Minibinder variants against a DUF1905 domain-containing protein

Target, a DUF1905 domain-containing protein from Actinomycetes (possibly one domain of it): MAGTGRSTAAGTRFEFEAELWRWQARTDSWVFLALPEQVSDEIADLPLPPAGFGSVKVAVTLGGSRWSTSIFPDAGRRTYVLPVKAAVRRAEKVDVGDVVRVGVETLG

Starting minibinder: ENENGIERAERGMTLRQALRELEKYKQQLEAKLAAAKGSGDDERADALEAALFMNRVYRRLVERLLANQ

The two are predicted to dock like this:
Amino acid sequence: MAGTGRSTAAGTRFEFEAELWRWQARTDSWVFLALPEQVSDEIADLPLPPAGFGSVKVAVTLGGSRWSTSIFPDAGRRTYVLPVKAAVRRAEKVDVGDVVRVGVETLG
Amino acid sequence: ENENGIERAERGMTLRQALRELEKYKQQLEAKLAAAKGSGDDERADALEAALFMNRVYRRLVERLLANQ
Repeated sequence: MAGTGRSTAAGTRFEFEAELWRWQARTDSWVFLALPEQVSDEIADLPLPPAGFGSVKVAVTLGGSRWSTSIFPDAGRRTYVLPVKAAVRRAEKVDVGDVVRVGVETLG
Repeated sequence: ENENGIERAERGMTLRQALRELEKYKQQLEAKLAAAKGSGDDERADALEAALFMNRVYRRLVERLLANQ
């Protein structure tokens, strides 16, 4: 390792539209959106630091909301999925079934 | 479906390793969540809760695959 920060892949930004949907597990659920396949492929090719089980840390913009989270590989979709917490959905007045415009920036 | 018993056994060993890694990662996430809550970092806590949800999803998938061997 060269010892200097390898943040060259961090800060790569994508914008896209995606629909909100609910992922229901047995006892709980979360609302997600899926990144487009093309965006997911580009992110997968970035030289990012290792993260748990292929997850990628991101900064997200949706309307006036900005927050940090991780996106997770979903084998069934062959894309990343991004969790959209209830506080953001309330602030932006969006719900399951809505199509939203999302900005995602990789943090590394 | 067409796997012979040797291939199925080898997949089972790999799946058990994946399950152990998922359980180890779960413990790491839980420790980070406790720290985030202790410091009042709600944004990080929310992100970690989402990560724990996905960890449960992955673990249940692996458990189901193991049960089908």

However plausible they look, the structures and binding effects described here were all computed, and none was measured.

1. The first design made the edit L22W in helix 2 of the binder, and predicted binding stayed about the same. Leu22 had rested against target Phe53, and the tryptophan did likewise, while neighbouring binder Glu21 lost its contact with that ring. The larger side chain reached no new partner, so its extra surface apparently bought nothing. The starting design remained the parent sequence.

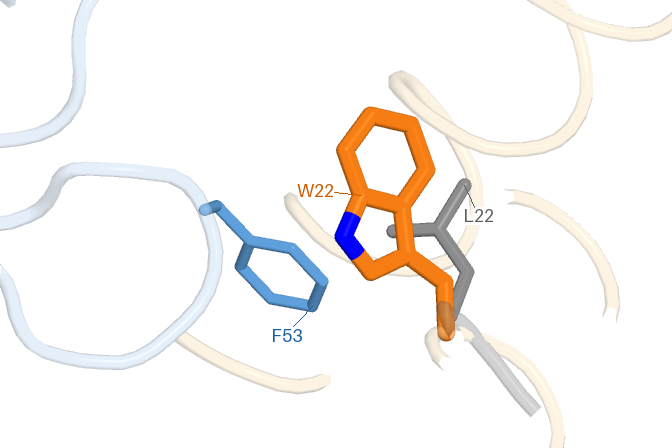
L22W beside target Phe53, with the old side chain in gray, the new one in orange and the target in blue. Dashes in these pictures mark polar contacts in a single prediction; the text counts only contacts that most of the models share.

2. E43Q and F53I, made together in helix 3, were predicted to destabilize the complex. In the parent sequence, Glu43 lay against target Trp67 and hydrogen-bonded to the backbone of target Ser68. The binder's own Phe53 sat among target Trp23, Ala25, Asp28, Ser29, Trp30 and Phe32. The variant could not be placed reliably on the target, so its contacts are unknown. A short, branched isoleucine may fill that aromatic pocket poorly, but the loss of charge at position 43 could also have mattered. Neither edit was kept.

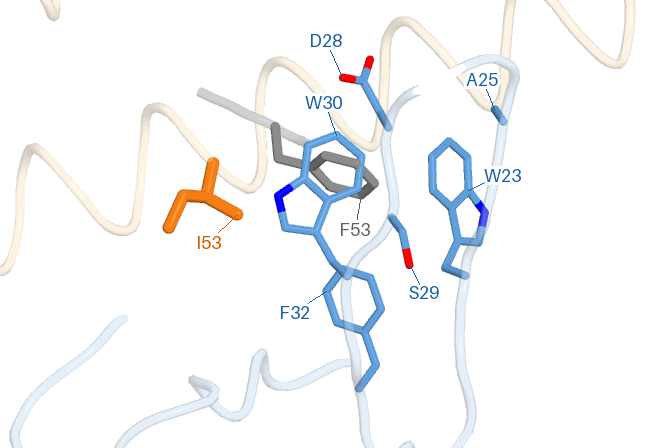
Binder F53I with target Trp23, Ala25, Asp28, Ser29, Trp30 and Phe32.

3. With V57P, predicted binding was weaker. Val57 in helix 3 had touched target Trp23, and no dependable binding geometry emerged for the variant. Proline lacks the backbone NH needed for helical hydrogen bonding, so it probably distorted the helix that supplied most of the interface. The edit was dropped.

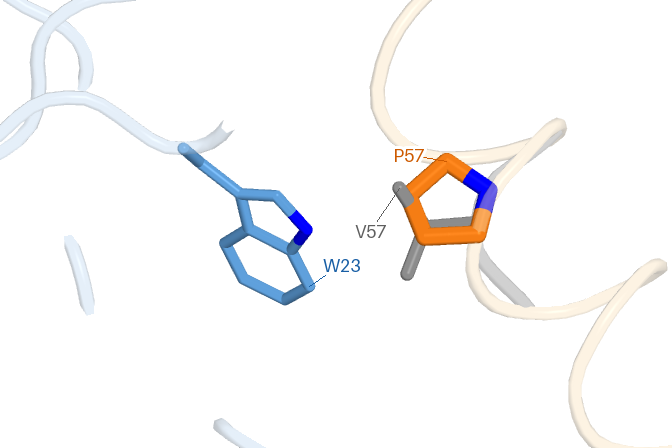
V57P next to target Trp23.

4. The pair D46N and F53V, both in helix 3, gave weaker predicted binding. Binder Asp46 had formed a salt bridge with target Lys85, which a neutral asparagine cannot reproduce. Valine at position 53 also offers much less surface than phenylalanine to target Trp23, Trp30 and Phe32. Either loss could explain the result, and the modelled complex was too uncertain to show what replaced those contacts. The parent sequence was unchanged.

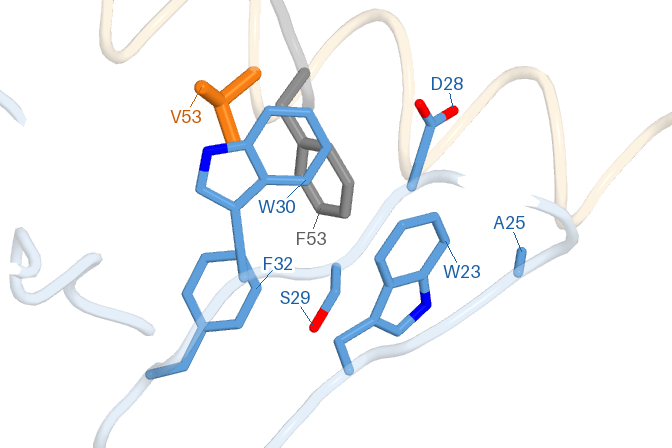
Binder F53V with the target pocket that includes Trp23, Trp30 and Phe32.

5. F53W on its own was predicted to destabilize the complex greatly, and it was discarded. The phenylalanine's fit among target Trp23, Trp30 and Phe32 gave way to an arrangement too uncertain to interpret. Because this design isolated binder position 53, it suggested that being aromatic is not enough there. The indole may be too large, or unsuitably shaped, for a pocket that accepts a phenyl ring.

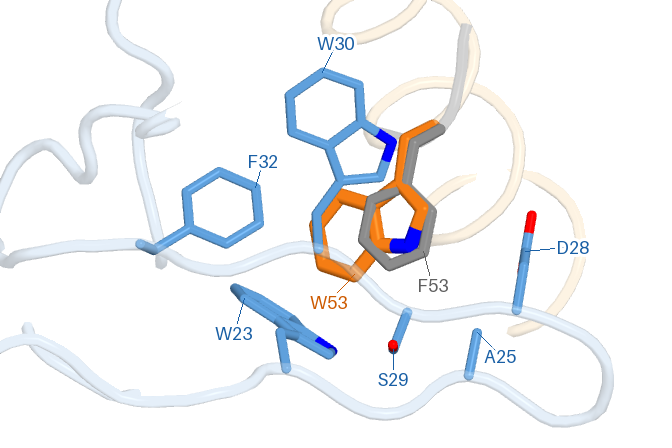
Binder F53W laid onto the earlier design's pose, among target residues including Trp23, Trp30 and Phe32.

6. V57R made predicted binding much stronger. Like the valine, the arginine in helix 3 lay against target Trp23, so a change of partner did not explain the gain. Arginine can, however, stretch its long chain across an indole and offer its guanidinium group for a cation-pi interaction. Its positive charge may also have suited nearby target Asp28. This design became the parent sequence.

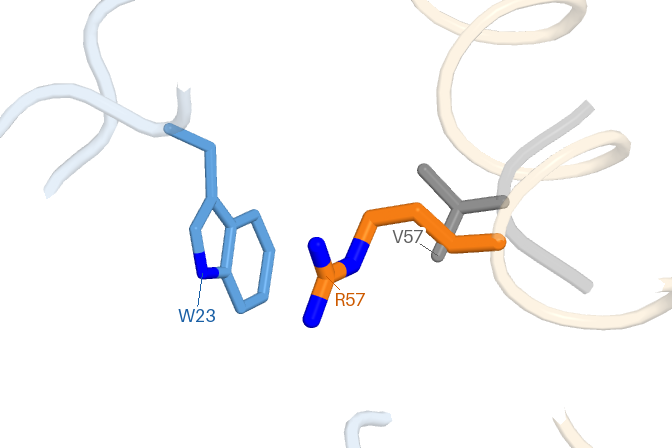
V57R alongside target Trp23.

7. R60E, a charge reversal further along helix 3, was predicted to stabilize the complex. Neither residue made a lasting contact with the target, so the contacts offer no explanation. One possibility is an effect within the binder: position 60 lies about a helical turn from Arg56 and Arg57, where a glutamate could replace repulsion with attraction and steady those side chains. The edit was carried forward with V57R.

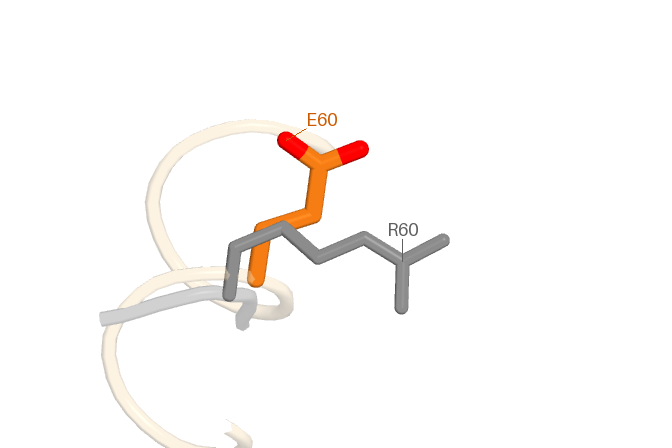
R60E on the binder, with no target residue near enough to draw.

8. Combining E10T in helix 1 with R57V in helix 3 led to weaker predicted binding. Position 10 had no consistent contact with the target before or after, and the restored valine still touched target Trp23. Elsewhere, binder Gly5 gained backbone hydrogen bonds with target Asp74 and Arg77, and binder Arg8 met target Pro73, yet these additions did not compensate. Given design 6, losing the arginine was the likelier cause, although E10T was not tested alone. The parent sequence kept Glu10 and Arg57.

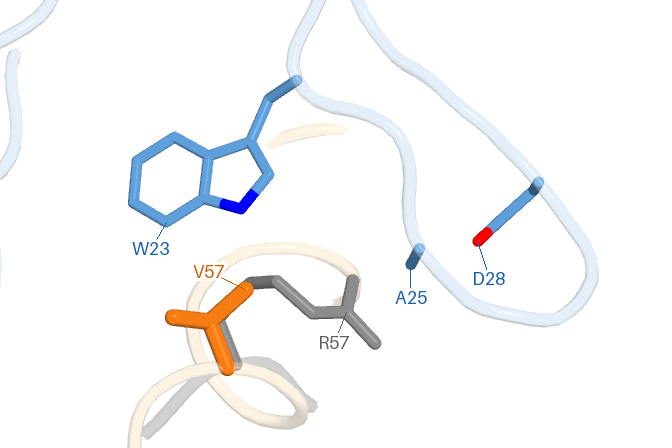
R57V with target Trp23, Ala25 and Asp28.

9. Combining I6F with E10T, both in helix 1, led to stronger predicted binding. Neither Ile6 nor Glu10 had engaged the target steadily. Now Phe6 lay against target Phe53 and Ala75, and Thr10 also reached target Phe53. Binder Ala9 joined them on that ring, while binder Asn4 touched target Ala75 and hydrogen-bonded to its backbone. An added aromatic ring and a smaller, uncharged neighbour plausibly let helix 1 settle onto this hydrophobic patch, although their shares of the gain cannot be separated. Both edits entered the parent sequence.

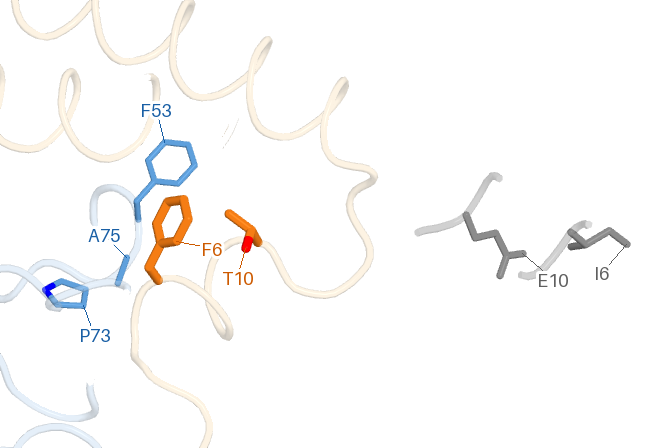
I6F and E10T with target Phe53, Pro73 and Ala75, the old binder laid onto the new pose.

10. E49K left predicted binding essentially unchanged. Glutamate and lysine at this helix 3 position both leaned on target Trp30. That contact probably relied on the methylene groups the two side chains share, with the terminal charge mattering little. The parent sequence retained Glu49.

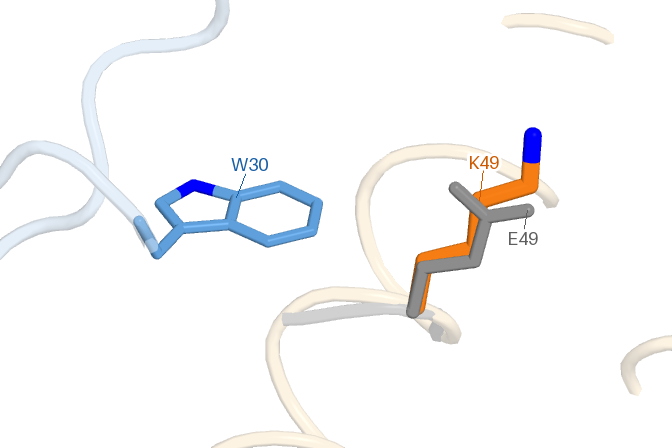
E49K beside target Trp30.

11. A design carrying A47L and A51Y in helix 3 had weaker predicted binding. Leu47 kept the alanine's contact with target Thr69. Tyr51 stayed against target Phe72 and added both packing and a hydrogen bond with target Ser70. However, binder Glu43 lost its hold on target Trp67 and Ser68, including the hydrogen bond to the backbone. Extra bulk at one or both positions may have propped that end of the helix away from the target. Both alanines were retained.

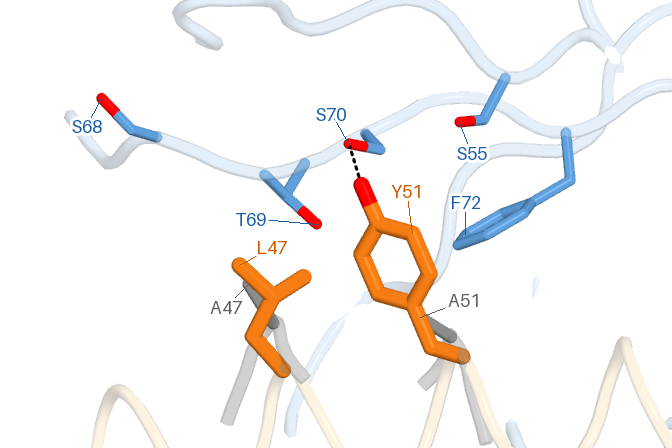
A47L and A51Y with target Ser55, Ser68, Thr69, Ser70 and Phe72.

12. The helix 2 edit E21W was predicted to destabilize the complex. Glu21 had touched target Phe53, and the tryptophan reached both that residue and target Gly52. Around it, binder Tyr25 lost contact with target Phe53, while binder Tyr58 traded target Ala75 for that same ring. The indole seems to have rearranged a cluster that already fitted well, at a cost greater than its added contact repaid. It was not adopted.

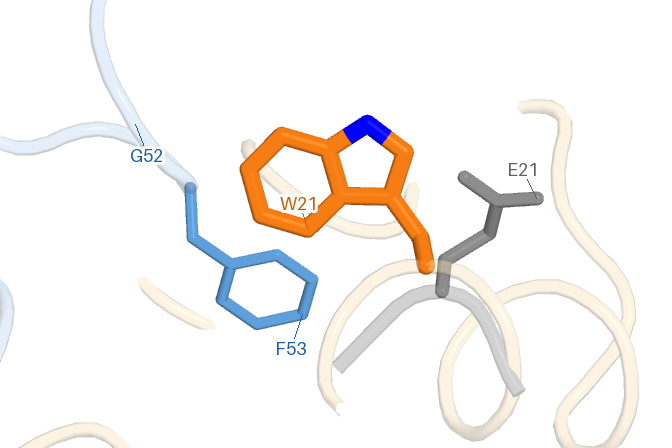
E21W near target Gly52 and Phe53.

13. L22W, now made on the parent sequence from design 9, gave much weaker predicted binding. Position 22 still touched target Phe53, and binder Asn55 gained a contact with it. But binder Phe6 came off that ring, and binder Asn4 lost both its packing and its hydrogen bond with target Ala75. The same edit had been neutral in design 1, before helix 1 was engaged. The likely lesson is that tryptophan was tolerated while there was spare room around target Phe53, but competed with helix 1 once that room was filled. Leu22 stayed.

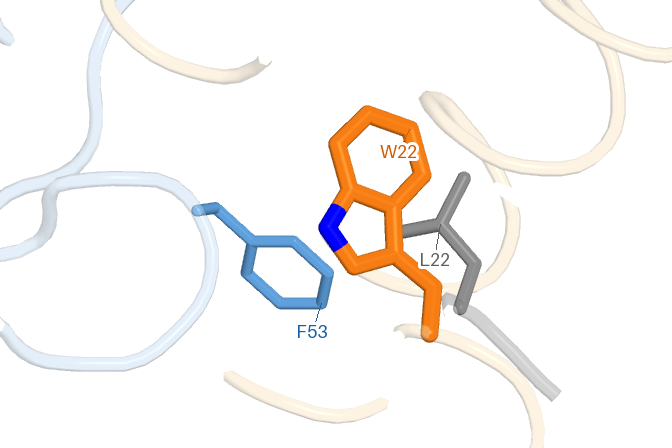
L22W and target Phe53.

14. E1Q, at the binder's N-terminus, made no appreciable difference to predicted binding. Glu1 had only grazed target Arg78, whereas Gln1 formed a backbone hydrogen bond with it. A bond at a flexible, exposed chain end competes with water and may be worth little. The edit was not carried forward.

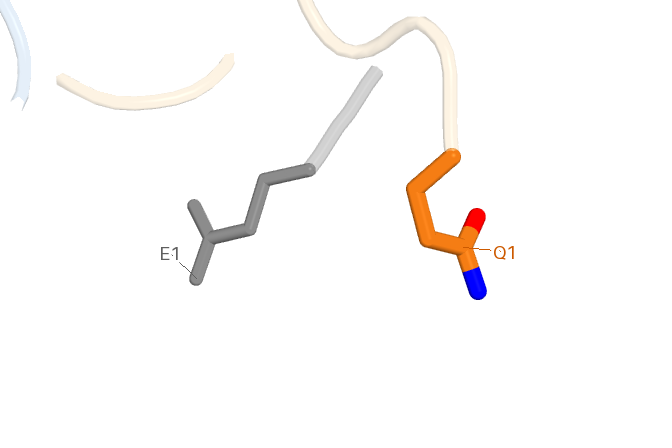
E1Q with the old binder laid onto the new pose and no target residue close enough to draw.

15. M54Y in helix 3 was predicted to destabilize the complex severely. Met54 had nestled among target Trp23, Phe32, Phe72 and Val81. The tyrosine lost Trp23, kept the others and hydrogen-bonded to target Asp74, which also gained a salt bridge with binder Arg57. Meanwhile, binder Asn4 and Phe6 both lost their contacts with target Ala75. Flexible methionine can mould itself to a hydrophobic hollow, whereas a rigid ring with a polar tip probably forced adjustments that the new polar bonds could not offset. The parent sequence kept Met54.

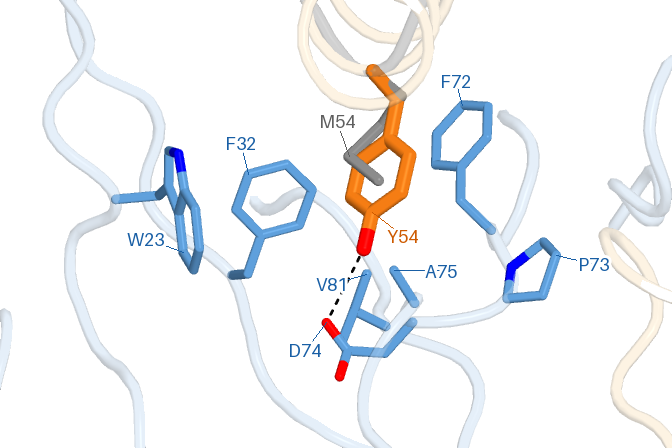
M54Y among target residues including Trp23, Phe32, Phe72, Asp74 and Val81.

16. After A9S in helix 1, predicted binding was about level with that of the parent sequence. Serine preserved the alanine's contact with target Phe53, although binder Phe6 no longer touched target Ala75. The small side chain appeared to fit, with no evident benefit from its hydroxyl, and Ala9 was retained.

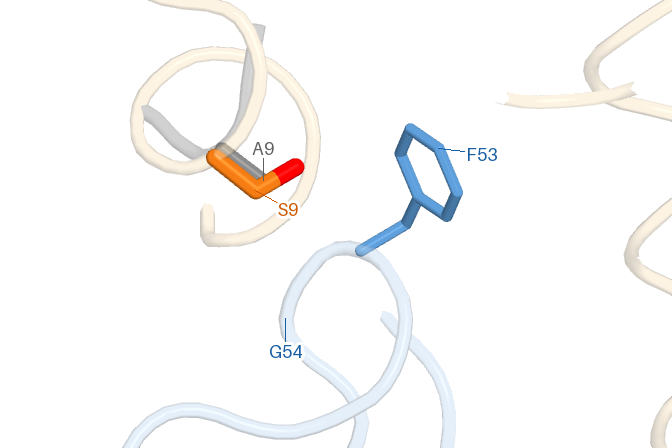
A9S beside target Phe53 and Gly54.

The best design overall was design 9, which carried I6F, E10T, V57R and R60E. Its predicted binding was much stronger than that of the start, and its interface was modelled with confidence.

Its sequence: ENENGFERATRGMTLRQALRELEKYKQQLEAKLAAAKGSGDDERADALEAALFMNRRYRELVERLLANQ

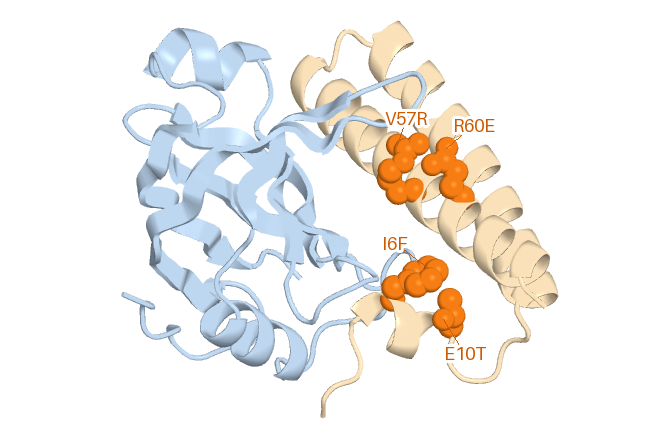
The whole final complex, with the target in pale blue, the binder in pale orange and the side chains that differ from the start as orange spheres.

For this target, the predictions favor a binder whose helix 3 fits closely against the aromatic surface formed by target Trp23, Trp30, Phe32 and Phe72. At the centre they favor phenylalanine at binder position 53 and flexible, hydrophobic methionine at 54, with small residues at 47, 50 and 51, although Ala50 was never varied. Arginine was much preferred to valine at 57, and in the final model it lay against target Trp23 and Ala25 and joined binder Arg56 in salt bridging to target Asp28. Toward the start of the helix, binder Asp46 paired with target Lys85 and binder Glu43 bonded to the backbone of target Ser68, though neither was edited alone. Glutamate was favored over arginine at 60 despite having no steady target contact.

The second site is the target's own Phe53, which the preferred design surrounded with Phe6, Ala9 and Thr10 from helix 1 and Glu21, Leu22 and Tyr25 from helix 2, while binder Asn4 and Tyr58 held the target backbone at Ala75 and Pro73. The tested edits at binder positions 1, 9 and 49 made little difference. The predictions argue against proline within helix 3, replacing binder Phe53, tyrosine at 54, enlarging 47 and 51 together, and tryptophan at 21 or 22 once helix 1 is engaged. At both sites, they favor side chains that fit the available room without displacing their neighbours' contacts.